# Reading a Nanobody Interface, One Edit at a Time

A tyrosine on an exposed strand is the landmark of this site. Its broad aromatic ring offers a binder a greasy face to lean on, while the loop beside it presents bare backbone that can take hydrogen bonds. The target is the plug gp18 domain-containing protein of the cyanophage Pam3 baseplate, listed under Acinetobacter, and the chain used here may be only one domain of it. The binder is a nanobody, a single antibody domain that makes contact mainly through three loops, CDR1 to CDR3.

Structures and outcomes alike are computed here, not measured in a laboratory.

Target sequence: MAIFKIPLISTNHRVNVALGKTTYTLQFIYRVNKWFVDILDLTGEYLIAAIPMVIGDNLLGQHQHIIQGGLYVSNTNEDEAHRFSDLGQTIQLYWSE

Starting nanobody: QVQLVESGGGLVQPGGRLRLSCAASGFTYLINMMQWYRQSPGTERELVAAIMIRRGATDYGDSVKGRFTISRDNAKTTVYLEMNSLKPEDTATYYCSALAGRGQYWGRGTQVTVSS

Predicted structure:
């Protein structure tokens, strides 16, 4: 059993990642001074949209019937602000079953 | 009052061993993940190890894989970092962190110095 760090870059982008036994597309979008993540299937259909990347709690807490497991955000900025350049730097995303 | 207290740091020779502890208290939310970070002067904080406190899943930074082990006590209120085969490059302040509720919490740090 392991924790996986989701590879991120500091721009709006998509990445294909395995979450458990299923591969999804994660789409990262910065808006209104905050990073958001969408989860799409591999055909591009939205499964879960516009999840705010809030620190500490499971981003999938309300979505266990869709994806069972946890996505967790850490932010090493002292002010906990979301800057566009922080994704993949001071803002990290972790997956654990 | 939420508190993370690190202990176990010190001066050790290259190739030596240390065990760090981080005791968590005062949390009103369940802790999801506990982490060890380290920082040397002039550098950014670097993730060393992480553990999902209730499920036990772990992760390690590439530079410490195979040498360091993160674990927790039965009460899941204390995490440990067993550091083996220490190198001068491991010299840093080591910080404990916890992800709980909608926050990330930090201890004050403990110094590890690896020097002959």
């Amino acid at each position: 059993m392991a924790i996986f760090k989701i590879p991120l870059i500091s721009t709006n982008h998509r990445v294909n990642v395995a979450l458990g036994k299923t591969t999804y597309t994660l789409q990262f979008i910065y808006r209104v001074n905050k990073w958001f993540v969408d989860i799409l299937d591999l055909t591009g259909e939205y499964l879960i949209a516009a999840i705010p990347m809030v620190i500490g709690d499971n981003l999938l807490g309300q979505h266990q019937h869709i994806i069972q497991g946890g996505l967790y955000v850490s932010n090493t900025n002292e002010d906990e602000a979301h800057r566009f350049s922080d994704l993949g730097q001071t803002i990290q995303l972790y997956w654990s079953e | 009052q939420v508190q993370l207290v690190e202990s176990g740091g010190g001066l050790v020779q290259p190739g030596g061993r240390l065990r760090l502890s981080c005791a968590a208290s005062g949390f009103t939310y369940l802790i999801n993940m506990m982490q060890w970070y380290r920082q040397s002067p002039g550098t950014e904080r670097e993730l060393v190890a992480a553990i999902m406190i209730r499920r036990g899943a772990t992760d390690y930074g590439d530079s410490v894989k195979g040498r360091f082990t993160i674990s927790r006590d039965n009460a899941k209120t204390t995490v440990y970092l067993e550091m083996n085969s220490l190198k001068p490059e491991d010299t840093a302040t080591y910080y404990c962190s916890a992800l709980a509720g909608r926050g990330q919490y930090w201890g004050r740090g403990t110094q590890v110095t690896v020097s002959s």

Numbering runs sequentially along each chain as shown. The landmark is the target's Tyr72. Around it lie the target's first residues, Met1 to Lys5, the loop from Ile55 to Asn58, the strand residues Ser74 and Asn75, and the chain's end near Tyr94 to Glu97. In the starting model, binder Asn32 (CDR1) and Met52 (CDR2) both touch Tyr72, while Leu99 and Gln104 (CDR3) lie on Ser74.

Each mutant below is compared with the parent sequence, meaning the best design so far. At first that is the starting nanobody.

## 1. Arg55 to Thr, Ala57 to Ser

Q: Both edits are in CDR2. Binder Arg55 rests against target Glu97 and hydrogen-bonds to its backbone; binder Ala57 sits on target Met1 and Ala2. What happens when both become small and polar?

A: The mutant is predicted to bind about as well as the parent sequence, which stays in place. Thr55 only grazes target Met1 and Ser96, while Ser57 keeps Ala57's contacts. The arginine's visible bond seems to be worth little overall, though the paired edits could also be offsetting each other.

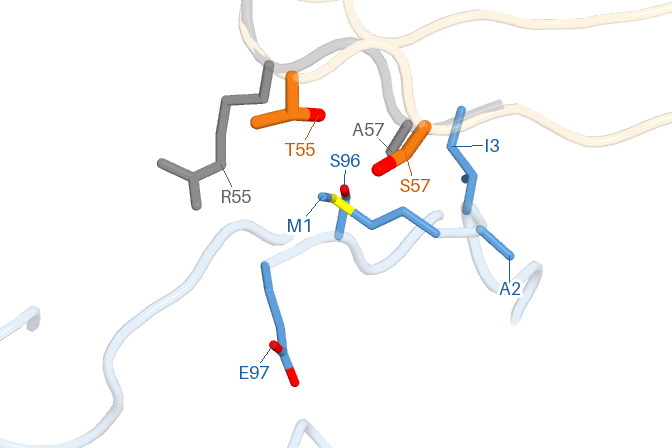
Arg55 to Thr and Ala57 to Ser near target Met1, Ala2, Ile3, Ser96 and Glu97, with the old side chains gray, the new ones orange and the target's residues blue. The close-ups each come from a single predicted structure, whose polar contacts are dashed; the text goes by what most predictions agree on, which may be fewer bonds.

## 2. Asn32 to His

Q: Binder Asn32, in CDR1, lies against target Tyr72 and its side chain hydrogen-bonds to the backbone of target Gly56. Can histidine, also polar but larger and ringed, take over?

A: This mutant is predicted to bind far worse, so the parent sequence is kept. The model finds no binding arrangement it can trust, so there are no new contacts to read. The likely reason is that the bulkier ring does not fit where the compact asparagine did.

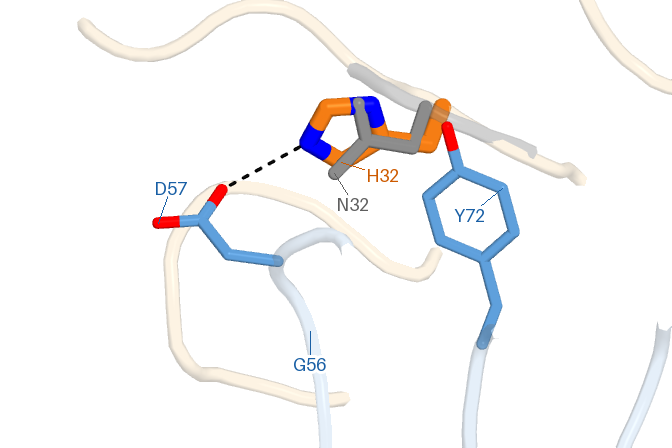
Asn32 to His beside target Gly56, Asp57 and Tyr72.

## 3. Arg55 to Thr, Thr58 to Val

Q: Arg55 to Thr returns, now with a second CDR2 edit. Arg55 still holds target Glu97, and binder Thr58 pairs backbone to backbone with target Ile3. Does a greasy valine suit position 58?

A: The pair is predicted to bind better and becomes the new parent sequence. Val58 keeps the backbone bond to Ile3, which does not depend on its side chain, and Thr55 now rests on target Met1. Valine's nonpolar surface may suit the neighboring Met1 and Ile3, but the two edits are not separated here.

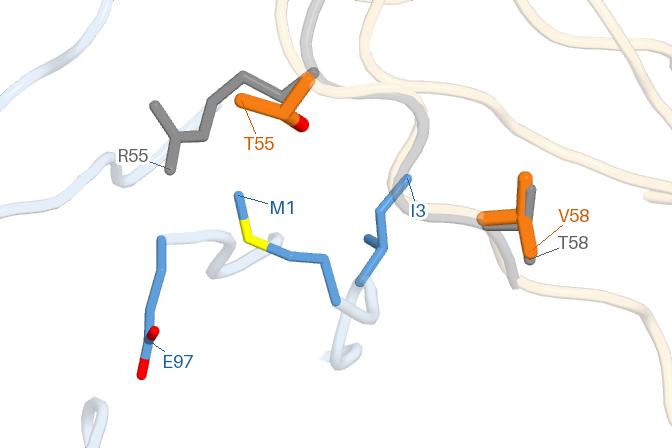
Arg55 to Thr and Thr58 to Val near target Met1, Ile3 and Glu97.

## 4. Gly101 to Arg

Q: Binder Gly101, in CDR3, has no side chain; its backbone hydrogen-bonds with the backbone of target Asp57. What does a long, positively charged side chain do here?

A: Better binding is predicted, and Arg101 is carried forward. The backbone bond to Asp57 disappears, leaving only a light touch, while binder Gly103 gains a backbone bond with target Ile55. Attraction between arginine's positive charge and Asp57's negative one may help.

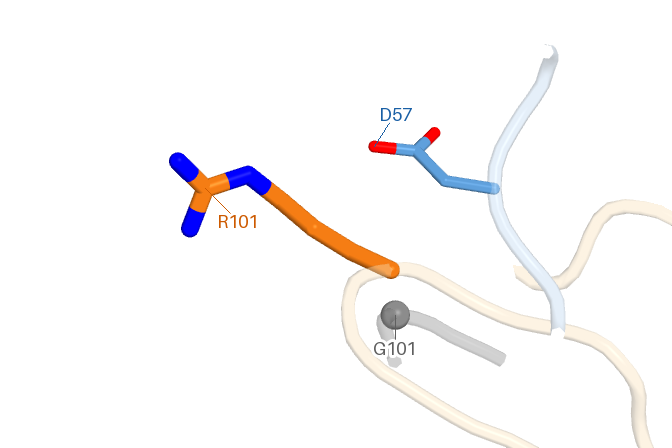
Gly101 to Arg beside target Asp57.

## 5. Tyr29 to Phe, Val58 to Thr, Arg101 to Gly

Q: Two of these edits restore starting residues. In the parent sequence, binder Val58 lightly touches target Met1, Ala2 and Ile3, and Arg101 grazes Asp57. Tyr29, in CDR1, has no steady target contact. Do the older residues serve better in this setting?

A: The triple mutant is predicted to bind worse, and the parent sequence stands. Yet it regains backbone bonds: Thr58 with target Met1 and Ile3, Gly101 with Asp57. Gly103 loses its bond with Ile55. Counting hydrogen bonds would not foretell this result, and the contacts do not show which edit is to blame.

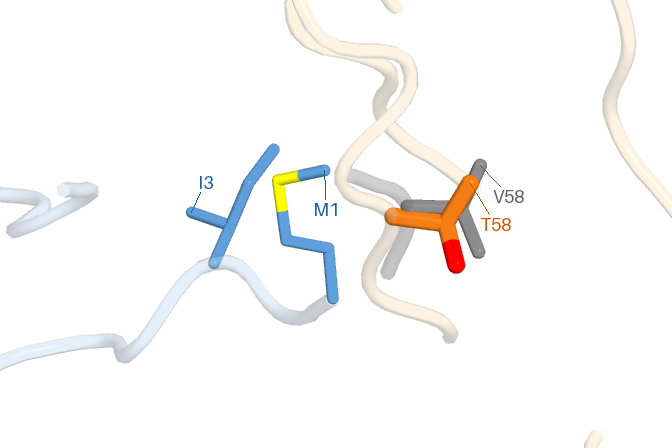
Val58 to Thr beside target Met1 and Ile3.

## 6. Leu99 to Ala, Ala100 to Gly, Arg102 to Pro

Q: All three edits fall in CDR3. Binder Leu99 nestles against target Gly56 and Ser74, Ala100 skims Ile55, Gly56 and Asp57, and Arg102 lightly meets Ile55 and Asp57. Can the loop work with less side chain and a rigid proline?

A: It is predicted to bind far worse, and the parent sequence remains. No dependable placement emerges, so the new contacts are unknown. Lost nonpolar surface at position 99 is a plausible contributor, but the three edits cannot be told apart.

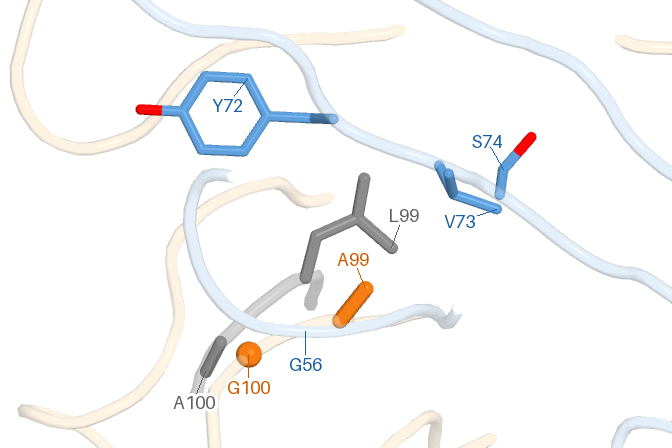
Leu99 to Ala and Ala100 to Gly near target Gly56, Tyr72, Val73 and Ser74.

## 7. Leu99 to Trp, Gly103 to Lys

Q: Now position 99 grows instead of shrinking. Binder Leu99 covers target Gly56 and Ser74, while Gly103 holds Ile55 through a backbone bond. Do a large aromatic ring and a lysine add grip?

A: Far worse binding is predicted for this mutant, and neither edit is kept. The model offers no reliable pose. Both new side chains are much larger than the old ones, so crowding is a fair suspicion, though either edit could be responsible.

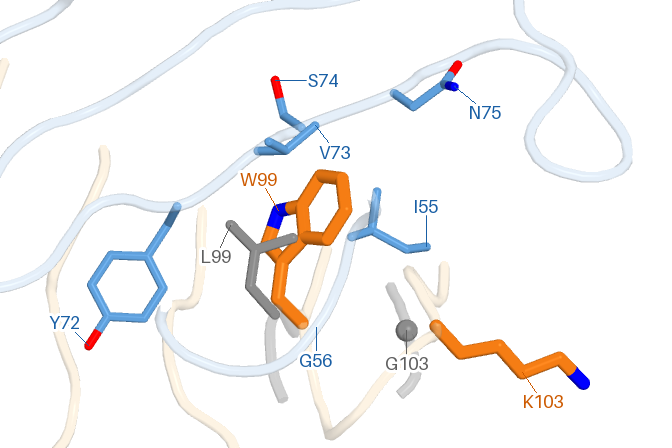
Leu99 to Trp and Gly103 to Lys near target Ile55, Gly56, Tyr72, Val73, Ser74 and Asn75.

## 8. Met52 to Phe, Arg101 to Gly

Q: Binder Met52, in CDR2, fits among target Ile3, Tyr72 and Ser96. Phenylalanine is also greasy, and could meet Tyr72 ring to ring. Arg101, which grazes Asp57, returns to glycine alongside it. Does the swap pay?

A: The double mutant is predicted to bind far worse; the parent sequence carries on. Its position on the target is left unresolved. Phenylalanine's stiff ring may not fit where flexible methionine does, but the glycine edit clouds the verdict.

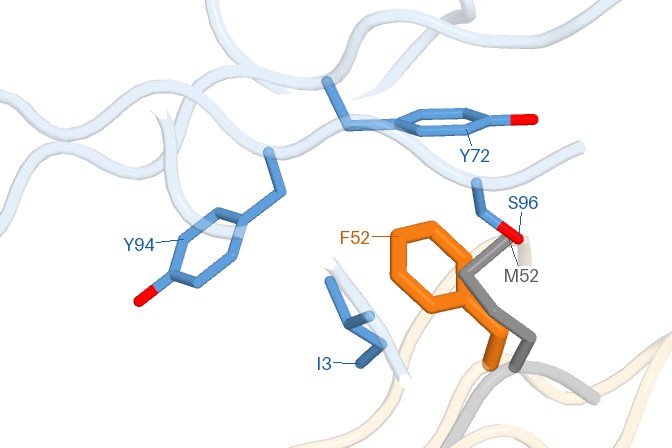
Met52 to Phe near target Ile3, Tyr72, Tyr94 and Ser96.

## 9. Asn32 to Asp, Thr55 to Ile

Q: Aspartate is nearly the same size as asparagine but negatively charged. Binder Asn32 bonds to the backbone of target Gly56 and lies on Tyr72; Thr55 rests on Met1 and here becomes the greasier isoleucine. Is similar shape enough?

A: Predicted binding is far worse, and both edits are dropped. No trustworthy pose comes out. A negative charge near target Asp57 is probably unwelcome, although the isoleucine edit may share the blame.

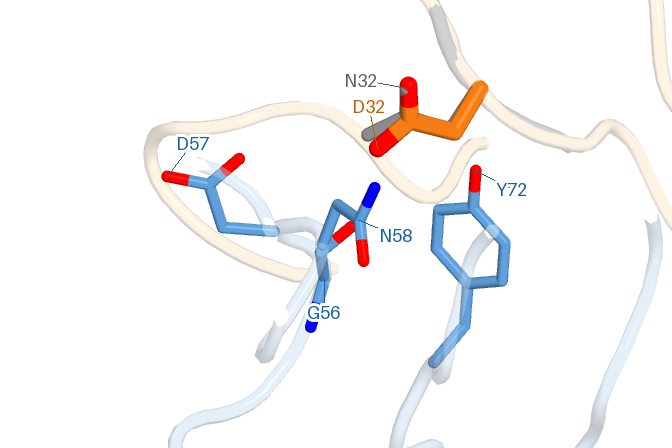
Asn32 to Asp, laid onto the earlier design's pose, near target Gly56, Asp57, Asn58 and Tyr72.

## 10. Thr55 to Leu, Asp59 to Glu, Gln104 to Ser

Q: Binder Gln104, in CDR3, lies on target Ser74 and its side chain hydrogen-bonds to the backbone of Asn75. In CDR2, Thr55 touches Met1 and Asp59 sits against Ile3. What follows when 104 is shortened while 55 and 59 are lengthened?

A: This mutant, too, is predicted to bind far worse, leaving the parent sequence unchanged. The pose is too uncertain to read. Serine is probably too short to replace glutamine's reach, but three edits moved together.

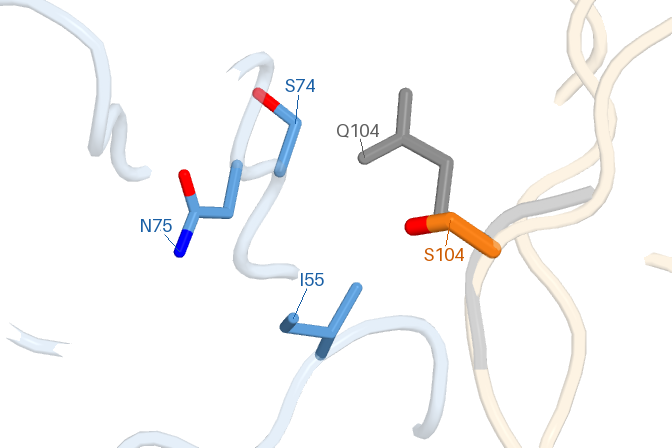
Gln104 to Ser, laid onto the earlier design's pose, near target Ile55, Ser74 and Asn75.

## 11. Thr55 to Gly, Gln104 to Tyr

Q: Here position 104 receives a large aromatic side chain instead. Binder Gln104 still serves target Ser74 and Asn75, and Thr55 still rests on Met1 before losing its side chain to glycine. Does tyrosine do the glutamine's job?

A: The model predicts that it binds far worse, so the parent sequence holds. Again there is no confident arrangement to inspect. Tyrosine is bulkier than glutamine and may not fit, while glycine gives up the side chain that met Met1; the two effects are not separated.

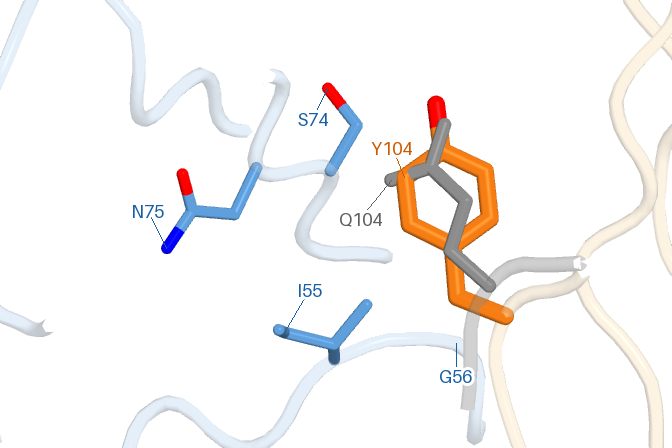
Gln104 to Tyr, laid onto the earlier design's pose, near target Ile55, Gly56, Ser74 and Asn75.

## 12. Asn32 to Arg

Q: If a negative charge at 32 is in doubt, what about a positive one? Binder Asn32 keeps its bond to the Gly56 backbone and its place on Tyr72, and target Asp57 is close by. This is the only edit.

A: Arginine at 32 is predicted to bind far worse and is not adopted. No settled pose is found. Any attraction to Asp57 is evidently not enough in the model, perhaps because arginine is much larger than asparagine.

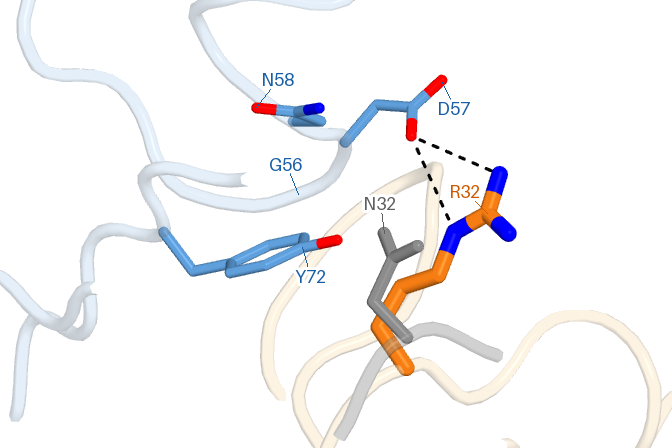
Asn32 to Arg near target Gly56, Asp57, Asn58 and Tyr72.

## 13. Leu99 to Gly

Q: Binder Leu99 is edited alone this time, losing its whole side chain. It lies against target Gly56 and Ser74. How much does that one side chain matter?

A: A great deal, by this model: the mutant is predicted to bind far worse, and the parent sequence keeps its leucine. No reliable pose survives. With no other edit involved, the likely reason is the loss of leucine's nonpolar bulk, perhaps along with a floppier loop.

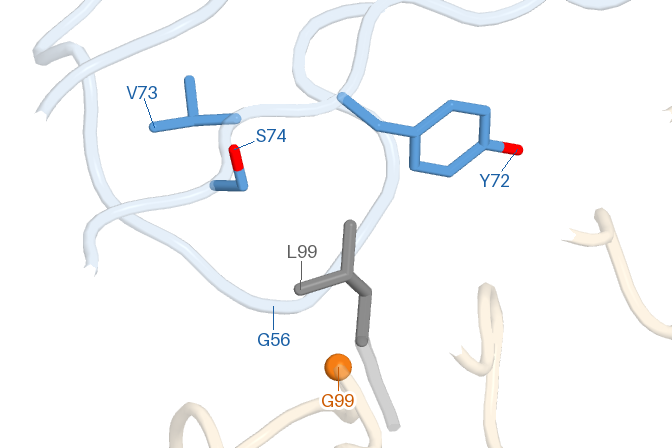
Leu99 to Gly near target Gly56, Tyr72, Val73 and Ser74.

## 14. Thr55 to Ser, Val58 to Thr, Arg101 to Gly

Q: The older residues at 58 and 101 come back once more, now with serine at 55. Binder Thr55 rests on target Met1, Val58 brushes Met1, Ala2 and Ile3, and Arg101 grazes Asp57. Does losing one methyl group at 55 matter?

A: The combination is predicted to bind far worse, and nothing is carried forward. Ser55 slips to a faint touch on Ser96. Thr58 and Gly101 regain backbone bonds with Ile3 and Asp57, while Gly103 loses its bond with Ile55. Serine's missing methyl may weaken the contact with Met1, but the edits are not isolated.

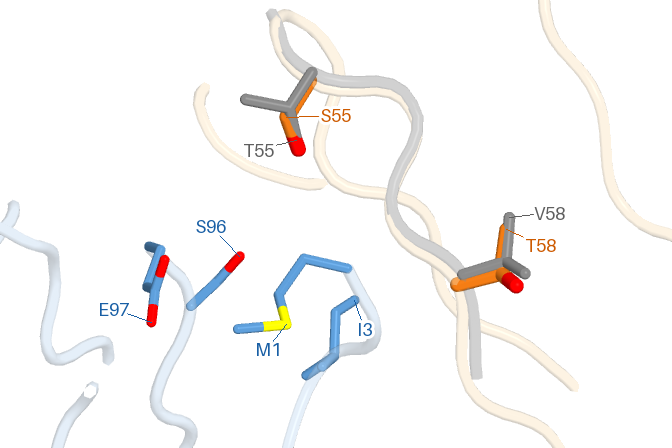
Thr55 to Ser and Val58 to Thr near target Met1, Ile3, Ser96 and Glu97.

## 15. Val58 to Lys, Leu99 to Ser, Arg102 to Lys

Q: Two nonpolar binder residues turn polar here. Val58 brushes target Met1, Ala2 and Ile3; Leu99 covers Gly56 and Ser74. Arg102, lightly touching Ile55 and Asp57, keeps its positive charge as lysine. Will the site accept the change?

A: It is predicted to bind far worse, so the parent sequence stays. The binding position cannot be determined with confidence. Swapping greasy side chains for polar ones is the likely trouble, with no way to divide it between 58 and 99.

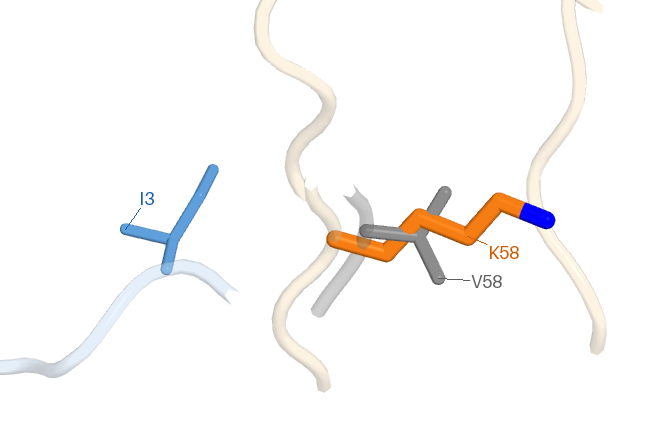
Val58 to Lys beside target Ile3.

## 16. Ala57 to Val

Q: Binder Ala57, in CDR2, sits on target Met1 and Ala2. Valine is only slightly larger and just as nonpolar. Does the extra bulk fill space or cause trouble?

A: Trouble, it seems: this single edit is predicted to bind far worse and is left behind. Val57 rests on target Ala2 and Ile3, no longer on Met1, and neighboring Thr55 loses its own hold on Met1. The added bulk probably disturbs a close fit.

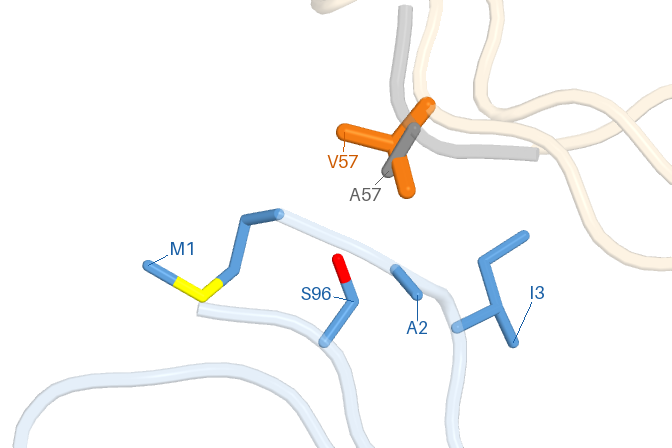
Ala57 to Val near target Met1, Ala2, Ile3 and Ser96.

## 17. Tyr29 to Phe, Arg54 to Asp, Asp59 to Arg

Q: Binder Asp59, in CDR2, lies against target Ile3. Arg54, also in CDR2, merely grazes Glu97, and Tyr29 has no steady contact. What changes when 54 and 59 reverse their charges and 29 loses its hydroxyl?

A: The mutant is predicted to bind better and becomes the parent sequence. Arg59 hydrogen-bonds through its side chain to the backbone of Ile3 and lies along Ile3, Lys5 and Tyr94. Phe29 and Asp54 make no steady contact. Arginine's longer reach at 59 is the likeliest source of the gain, though the edits arrive together.

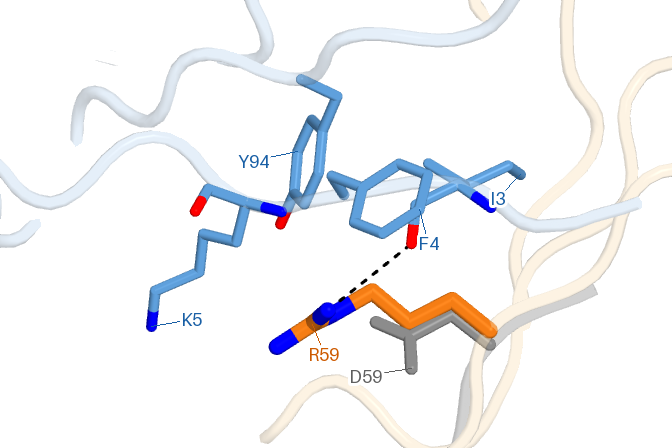
Asp59 to Arg near target Ile3, Phe4, Lys5 and Tyr94.

## 18. Ala50 to His, Thr55 to Asp, Gly103 to Met

Q: Three small binder residues are replaced. In CDR2, Ala50 just reaches target Ile3 and Thr55 rests on Met1; in CDR3, Gly103 skims Ile55 and Gly56. Is there room for more?

A: Far worse binding is predicted, and the parent sequence is retained. The model cannot settle the pose. Histidine and methionine add bulk at tight-looking spots, and aspartate brings charge, but no single edit can be blamed.

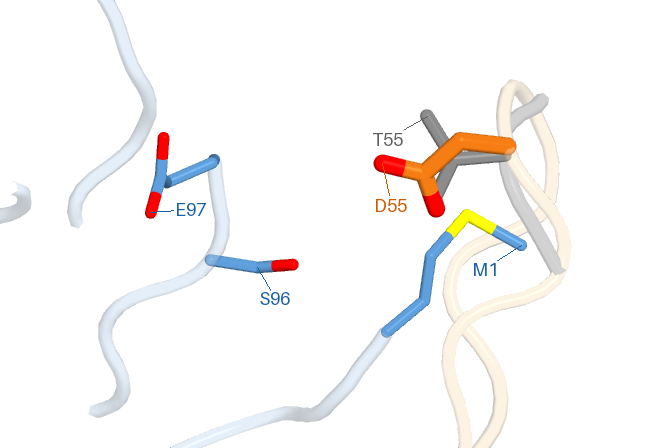
Thr55 to Asp, laid onto the earlier design's pose, near target Met1, Ser96 and Glu97.

## 19. Met52 to Ile

Q: Binder Met52 returns, edited alone. It touches target Ile3, Tyr72 and Ser96. Isoleucine is nonpolar too, but shorter and branched. Is greasiness all that counts?

A: Apparently not, since the mutant is predicted to bind far worse and methionine stays. No confident pose is available. Isoleucine probably cannot match methionine's length and flexibility.

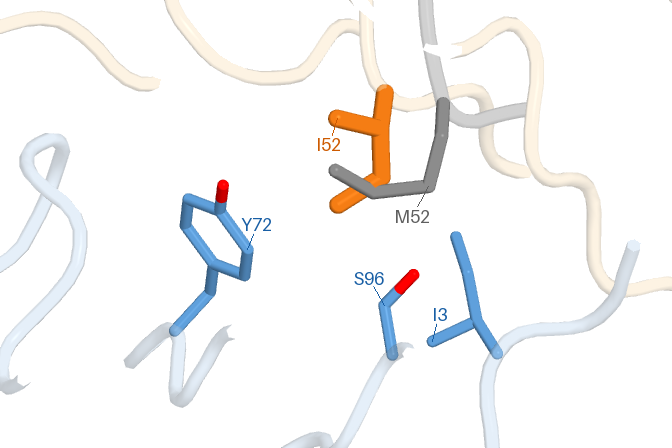
Met52 to Ile near target Ile3, Tyr72 and Ser96.

## The best design

The best design overall is the mutant with Phe29, Asp54 and Arg59, built on the earlier Thr55, Val58 and Arg101. It is predicted to bind far better than the starting nanobody.

Final nanobody: QVQLVESGGGLVQPGGRLRLSCAASGFTFLINMMQWYRQSPGTERELVAAIMIDTGAVRYGDSVKGRFTISRDNAKTTVYLEMNSLKPEDTATYYCSALARRGQYWGRGTQVTVSS

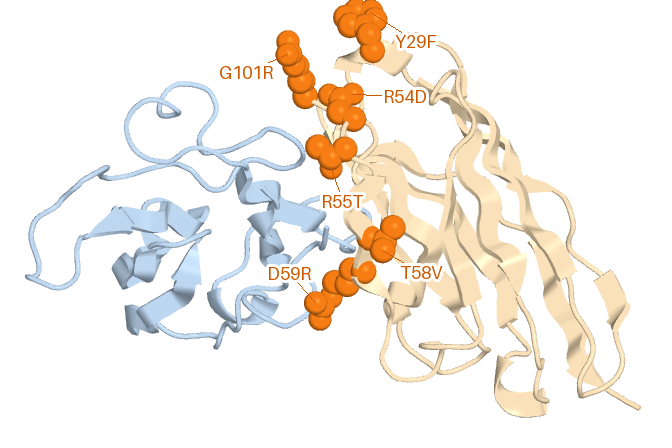
The whole final complex, with the target pale blue, the binder pale orange and the side chains that differ from the start shown as orange spheres.

## What this target wants from a binder

The predictions favor a compact, neutral asparagine at 32, reaching the Gly56 backbone beside Tyr72. Histidine and arginine each fail there alone, and aspartate fails in company. They also favor methionine at 52: isoleucine fails alone, phenylalanine alongside another edit.

In CDR3, leucine at 99 looks essential. Glycine fails alone, and alanine, serine and tryptophan fail in combinations. Glutamine at 104 appears valuable for Ser74 and the Asn75 backbone, though its replacements were never tested alone. Arginine at 101 is favored over glycine by a direct comparison, despite its light contact.

Along the target's first residues, the predictions favor keeping 57 small: alanine works, serine is tolerated beside another edit, and valine fails alone. Threonine at 55 and valine at 58 belong to the best design, but their separate shares are unknown. Arginine at 59 offers the clearest new contacts, reaching Ile3, Lys5 and Tyr94, with the same caution.

What to avoid, then, is bulk or charge at 32, lost nonpolar surface at 99, and extra size at 57. Hydrogen bonds alone are a poor guide: twice, mutants that regain backbone bonds are still predicted to bind worse.